# A nanobody against a cyanobacterial FeoC domain protein

Our target is a cyanobacterial protein with a FeoC-type helix-turn-helix domain: MILTEIQNFLINYHRVSLAEMEQHFHMDGDALRQMLNKLIKKGRVRKLSKAEKCHSCTSCNPETLEFYEWIDRASH

We start from this nanobody: QVQLAESGGGLVQPGGSLRLSCSASGGDFISFILGWYRQAPGKQRELVASIPAGDTRGTNYADSVKGRFTISRDNVEKRVYLEMNNLKPEDTAVYYCNAKRPFSEYWGQGTQVTVSS

The site takes in the target's helical residues Asn8, Phe9, Ile11, Asn12, Tyr13, Glu20, Gln23 and His24, strand residues Arg15, Val16 and Trp70, and loop residues His14 and Asp72. Numbering runs sequentially along each chain, without an antibody scheme. All structures and outcomes here are computed rather than measured, and real binding may differ.

## CDR1 and CDR2 around Tyr13 and His14

Our first round edits the nanobody's CDR2, Gly54→Tyr, and predicted affinity falls. Glycine only grazes the target's His14, and with tyrosine the complex cannot be modelled reliably. The loop may need glycine's flexibility, or lack room for a ring. The starting design remains the current lead.

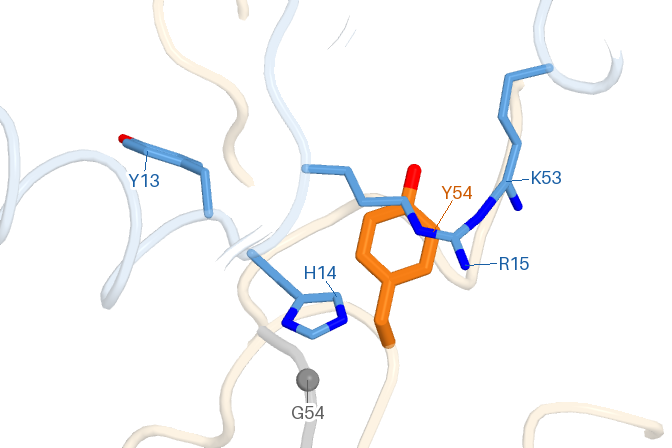
Gly54→Tyr near the target's Tyr13, His14, Arg15 and Lys53, with the old side chain gray, the new one orange and target residues blue, as in every close-up. In every panel, a dashed line is a polar contact in that particular model; some don't hold up in repeat predictions, and the text doesn't count them.

Next, Ile33→Pro in CDR1 is predicted to diminish binding. Isoleucine lies against the target's Tyr13, whereas the proline variant has no dependable placement. Proline shortens that hydrophobic reach and constrains the backbone, and either could matter.

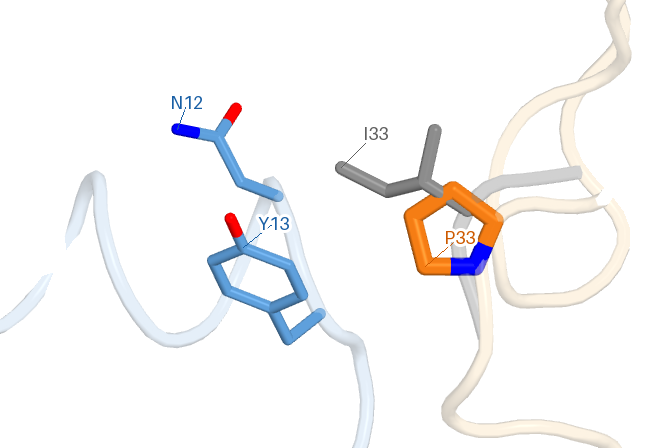
Ile33→Pro beside the target's Asn12 and Tyr13.

Ser31→Thr, also in CDR1, leaves predicted affinity essentially unchanged. Serine brushes the target's Tyr13 and Arg15, while threonine, one methyl larger, rests against Arg15. Meanwhile the nanobody's Asp55 comes close to the target's Asp72, and their repulsion may cancel any gain. We keep serine.

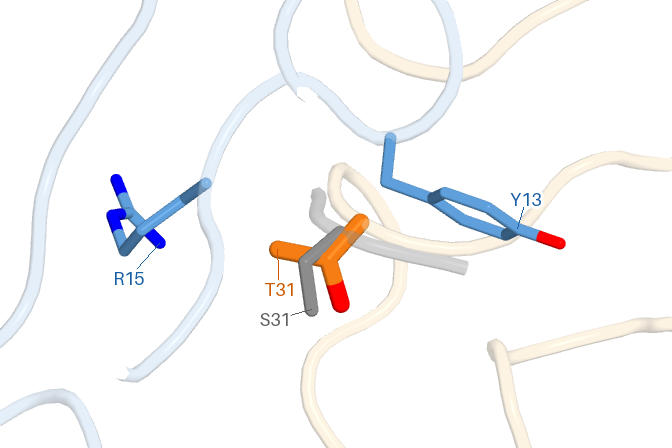
Ser31→Thr with the target's Tyr13 and Arg15.

## CDR3 and CDR1, from Tyr13 to His24

With Arg101→Lys/Pro102→Val/Phe103→Gln in CDR3, the modelled interaction gets much weaker. In the current lead, Arg101 forms a salt bridge with the target's Glu20 and a hydrogen bond to the backbone of its Arg15. Pro102 nestles against the target's Phe9, Tyr13 and Glu20, and Phe103 covers Glu20, Gln23 and His24. The variant has no trustworthy arrangement, and we cannot divide the blame among three edits.

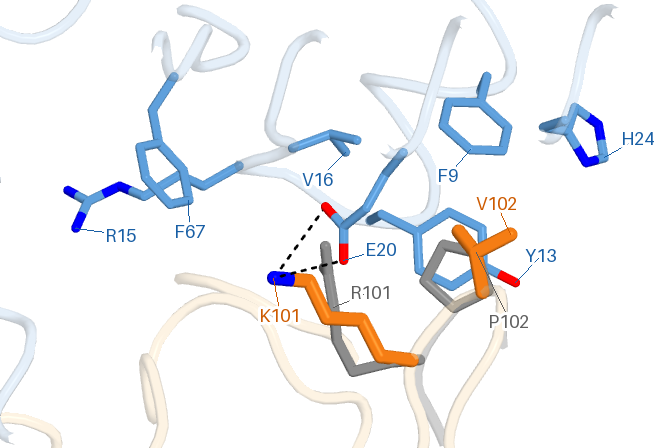
Arg101→Lys/Pro102→Val among the target's Phe9, Tyr13, Arg15, Val16, Glu20, His24 and Phe67.

Asp28→Leu in CDR1 is inferior by the score. Aspartate makes a salt bridge with the target's Arg15, which leucine cannot do, and the fit becomes uncertain. A hydrophobic side chain is probably a poor match for this charged spot.

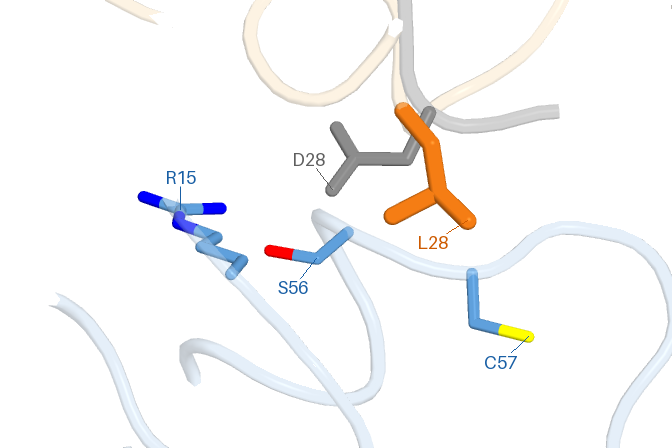
Asp28→Leu near the target's Arg15, Ser56 and Cys57.

Arg101→Val, on its own, makes predicted affinity fall sharply. Valine has neither a charge for the target's Glu20 nor a side-chain donor for the Arg15 backbone, and no convincing complex emerges. This suggests that the arginine anchors CDR3.

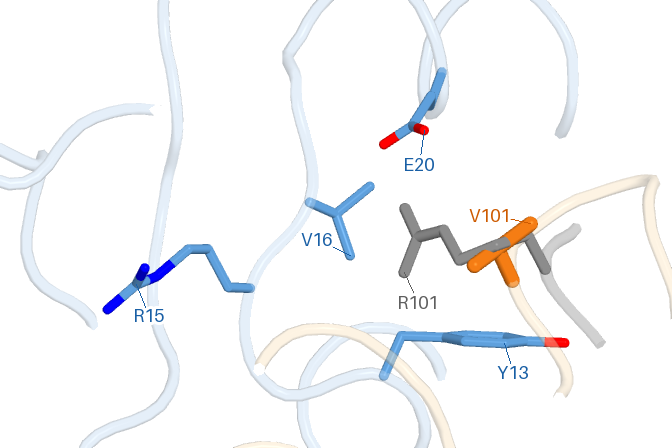
Arg101→Val facing the target's Tyr13, Arg15, Val16 and Glu20.

Back in CDR1, Ile33→Trp weakens the modelled interaction. Isoleucine's contact with the target's Tyr13 gives way to a doubtful placement. Tryptophan could in principle stack on a tyrosine, but it may be too bulky here.

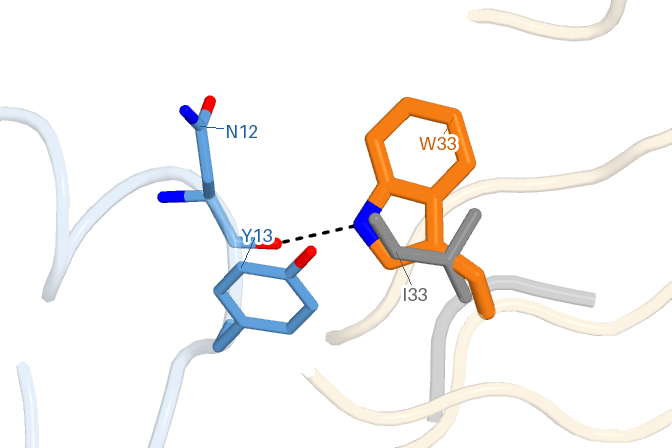
Ile33→Trp next to the target's Asn12 and Tyr13.

Arg101→Asn is predicted to diminish binding greatly, and leaves the nanobody's position unresolved. Asparagine can donate hydrogen bonds, but it is short and neutral. Bridging the target's Glu20 and the Arg15 backbone appears to take more than polarity.

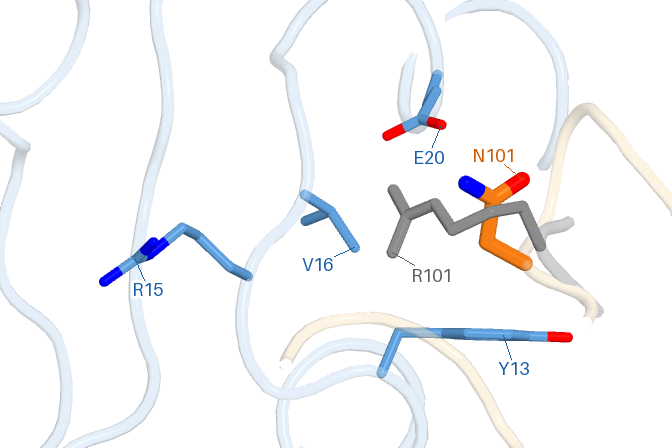
Arg101→Asn, laid onto the earlier design's pose, with the target's Tyr13, Arg15, Val16 and Glu20.

With Phe103→Tyr in CDR3, predicted affinity drops. Phenylalanine lies across the target's Glu20, Gln23 and His24, and a single added hydroxyl makes the model unsure of the complex. Those polar neighbours might seem to welcome it, so the contacts offer no clear explanation. None of these edits is carried forward.

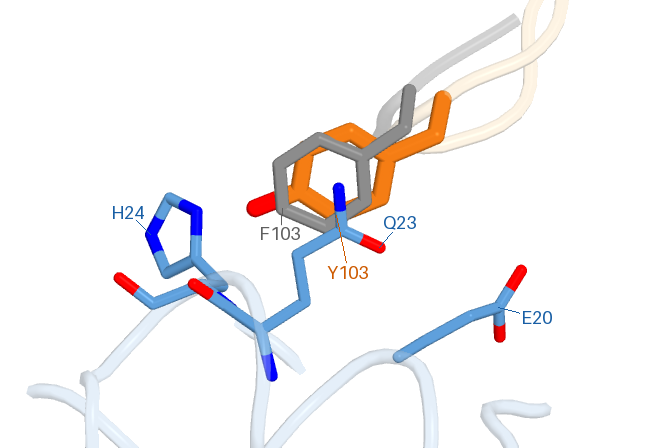
Phe103→Tyr against the target's Glu20, Gln23 and His24.

## Across the three binding loops

Asp55→Tyr in CDR2 is predicted to boost binding. Aspartate has no consistent partner on the target, whereas tyrosine settles against His14. The gain plausibly comes from that ring contact, and perhaps from removing a negative charge near the target's Asp72. This design becomes the current lead.

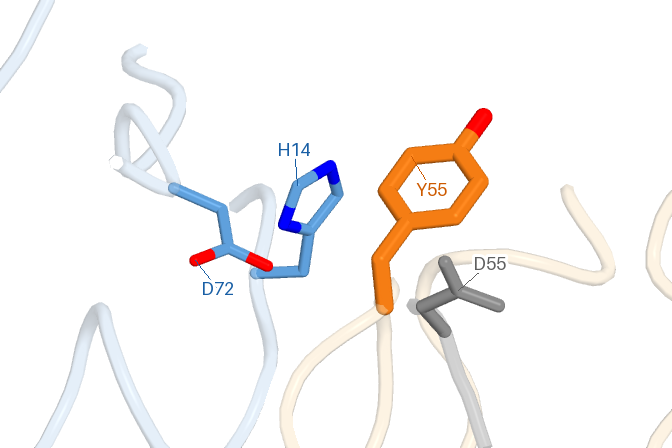
Asp55→Tyr with the target's His14 and Asp72.

On that background, Ile33→Ala is inferior by the score. Isoleucine now touches both Asn12 and Tyr13 of the target, while the alanine variant cannot be placed with confidence. Taken with proline and tryptophan, this points to a need for a medium-sized hydrophobic side chain.

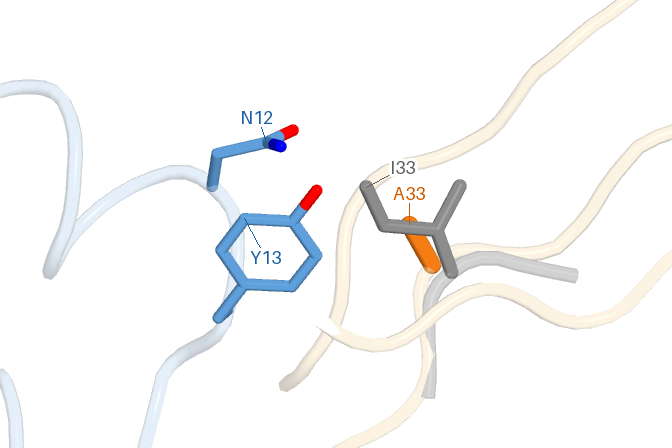
Ile33→Ala beside the target's Asn12 and Tyr13.

Ile33→Tyr/Arg101→Lys/Pro102→Gln sends predicted affinity steeply down, with no reliable structure to inspect. All three original residues touch the target, together spanning Phe9, Asn12, Tyr13, Arg15 and Glu20. Lysine keeps the charge but lacks arginine's broad hydrogen-bonding group, though we have not seen it tested alone.

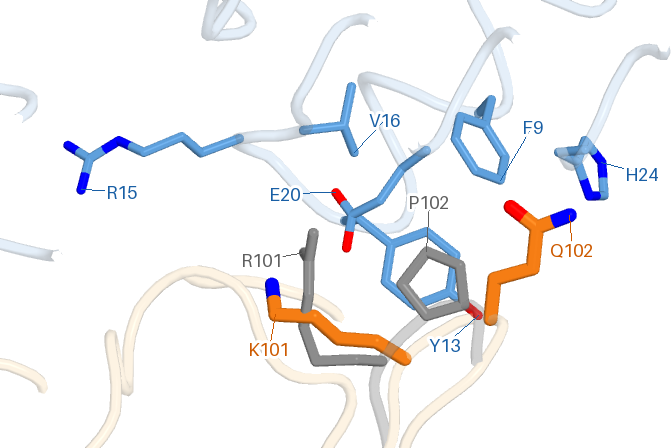
Arg101→Lys/Pro102→Gln, laid onto the earlier design's pose, among the target's Phe9, Tyr13, Arg15, Val16, Glu20 and His24.

Ser31→Asn in CDR1 makes the modelled interaction far weaker and its geometry uncertain. Serine only skims the target's Tyr13 and Arg15, and threonine was tolerated earlier, so the contacts do not explain so large a loss.

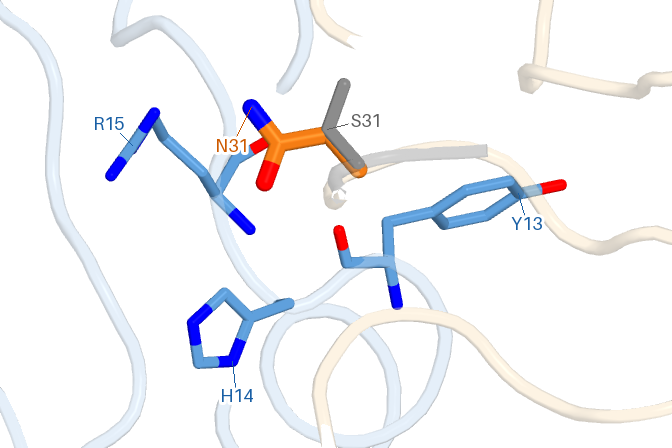
Ser31→Asn, laid onto the earlier design's pose, near the target's Tyr13, His14 and Arg15.

Ser31→Asn/Thr56→Glu/Arg101→Gly is far inferior by the score, again without a credible placement. Glycine removes the side chain that holds the target's Glu20 and Arg15 backbone. In CDR2, Thr56 lightly touches the target's Ile11 and Asp72, and a glutamate there could be repelled by the latter. Any of the three edits may contribute, and the Tyr55 design stays the current lead.

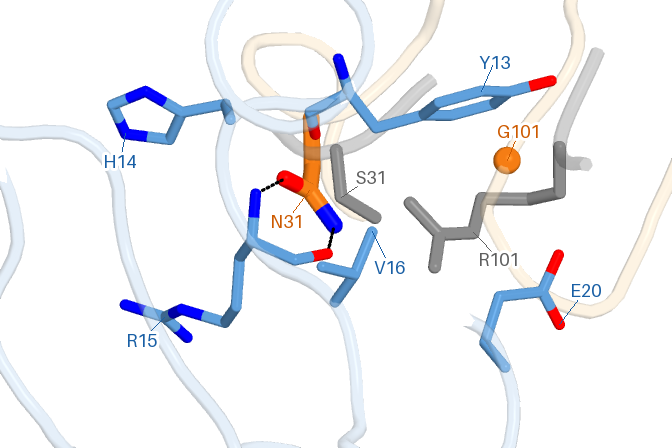
Ser31→Asn/Arg101→Gly with the target's Tyr13, His14, Arg15, Val16 and Glu20.

## The edge from Ile11 to His14

With Ile30→Leu/Ser31→Asn/Gly58→Arg, predicted affinity rises. In CDR1, leucine keeps isoleucine's contact with the target's His14, and Asn31 trades serine's glancing contacts for a hydrogen bond to that histidine. In CDR2, Arg58 just reaches the target's Ile11, where glycine had no steady contact. The nanobody's Arg101 also gains a hydrogen bond to the Tyr13 backbone, while its Asp28 loses the salt bridge to Arg15 and its Tyr55 leaves His14.

Notice that Asn31 alone scored far lower, so its effect seems to depend on its companions, perhaps through a small shift of the loops. No one edit can take the credit, and all three enter the current lead.

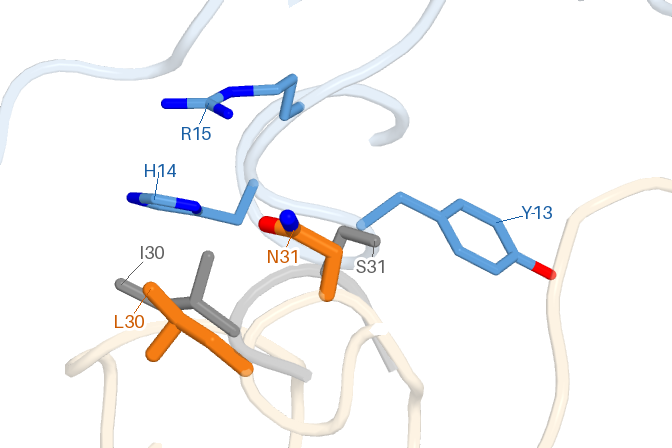
Ile30→Leu/Ser31→Asn beside the target's Tyr13, His14 and Arg15.

Pro52→Thr in CDR2 strengthens the modelled interaction. Both residues rest against the target's Asn12, so that contact does not account for the gain. Releasing proline's constraint may let the backbone sit more comfortably. We carry the edit forward.

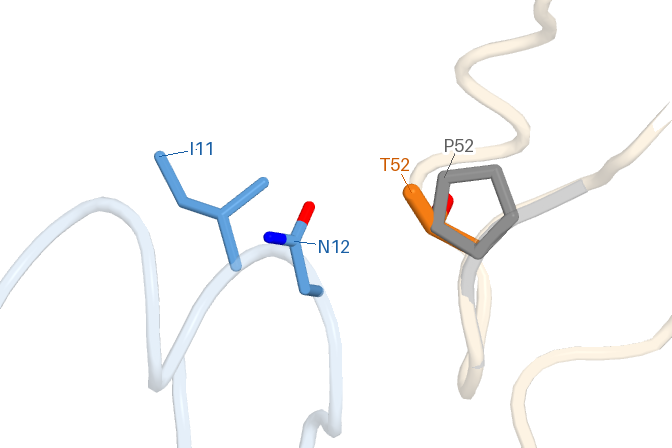
Pro52→Thr near the target's Ile11 and Asn12.

## What the target asks of a binder

The best design combines Ile30→Leu/Ser31→Asn/Pro52→Thr/Asp55→Tyr/Gly58→Arg. It is far superior to the start by the score, and its interface is predicted with confidence: QVQLAESGGGLVQPGGSLRLSCSASGGDFLNFILGWYRQAPGKQRELVASITAGYTRRTNYADSVKGRFTISRDNVEKRVYLEMNNLKPEDTAVYYCNAKRPFSEYWGQGTQVTVSS

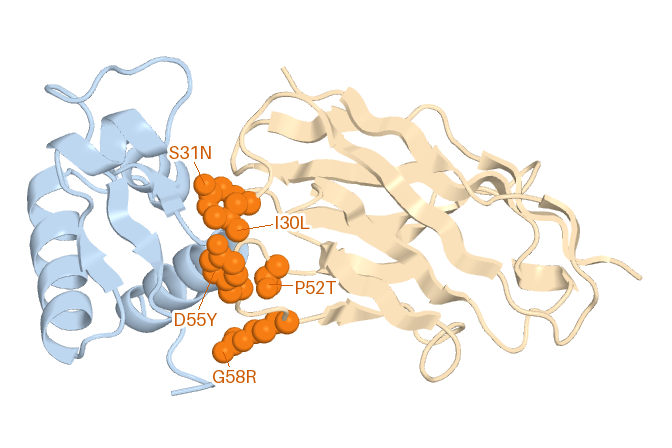
The whole final complex, with the target pale blue, the nanobody pale orange and side chains that differ from the start as orange spheres.

The predictions favor an intact CDR3. Arg101 supplies a long, positive side chain that pairs with the target's Glu20 and hydrogen-bonds to the backbone of Tyr13 and Arg15. Beside it, Pro102 fits against Phe9, Tyr13 and Glu20, and the plain ring of Phe103 covers Glu20, Gln23 and His24.

In CDR1, they favor medium-sized hydrophobic residues, with Ile33 on the target's Asn12 and Tyr13 and Leu30 on His14. Asn31 adds a hydrogen bond to His14, but is favored only together with Leu30 and Arg58.

In CDR2, they prefer threonine to proline at 52 and tyrosine to aspartate at 55, although that ring's contact does not persist. The nanobody's Ala53 touches the target's Tyr13 and shares a backbone-to-backbone hydrogen bond with Asn12. Thr56 makes a backbone hydrogen bond to Asp72, and Arg58 lies against Ile11.

The predictions argue against short, neutral residues at the nanobody's position 101, against proline, alanine or tryptophan at 33, and against tyrosine at 54 or 103. Leucine at 28 is also disfavored, even though the aspartate's salt bridge later appears dispensable. More tentatively, they suggest keeping negative charge away from the target's Asp72.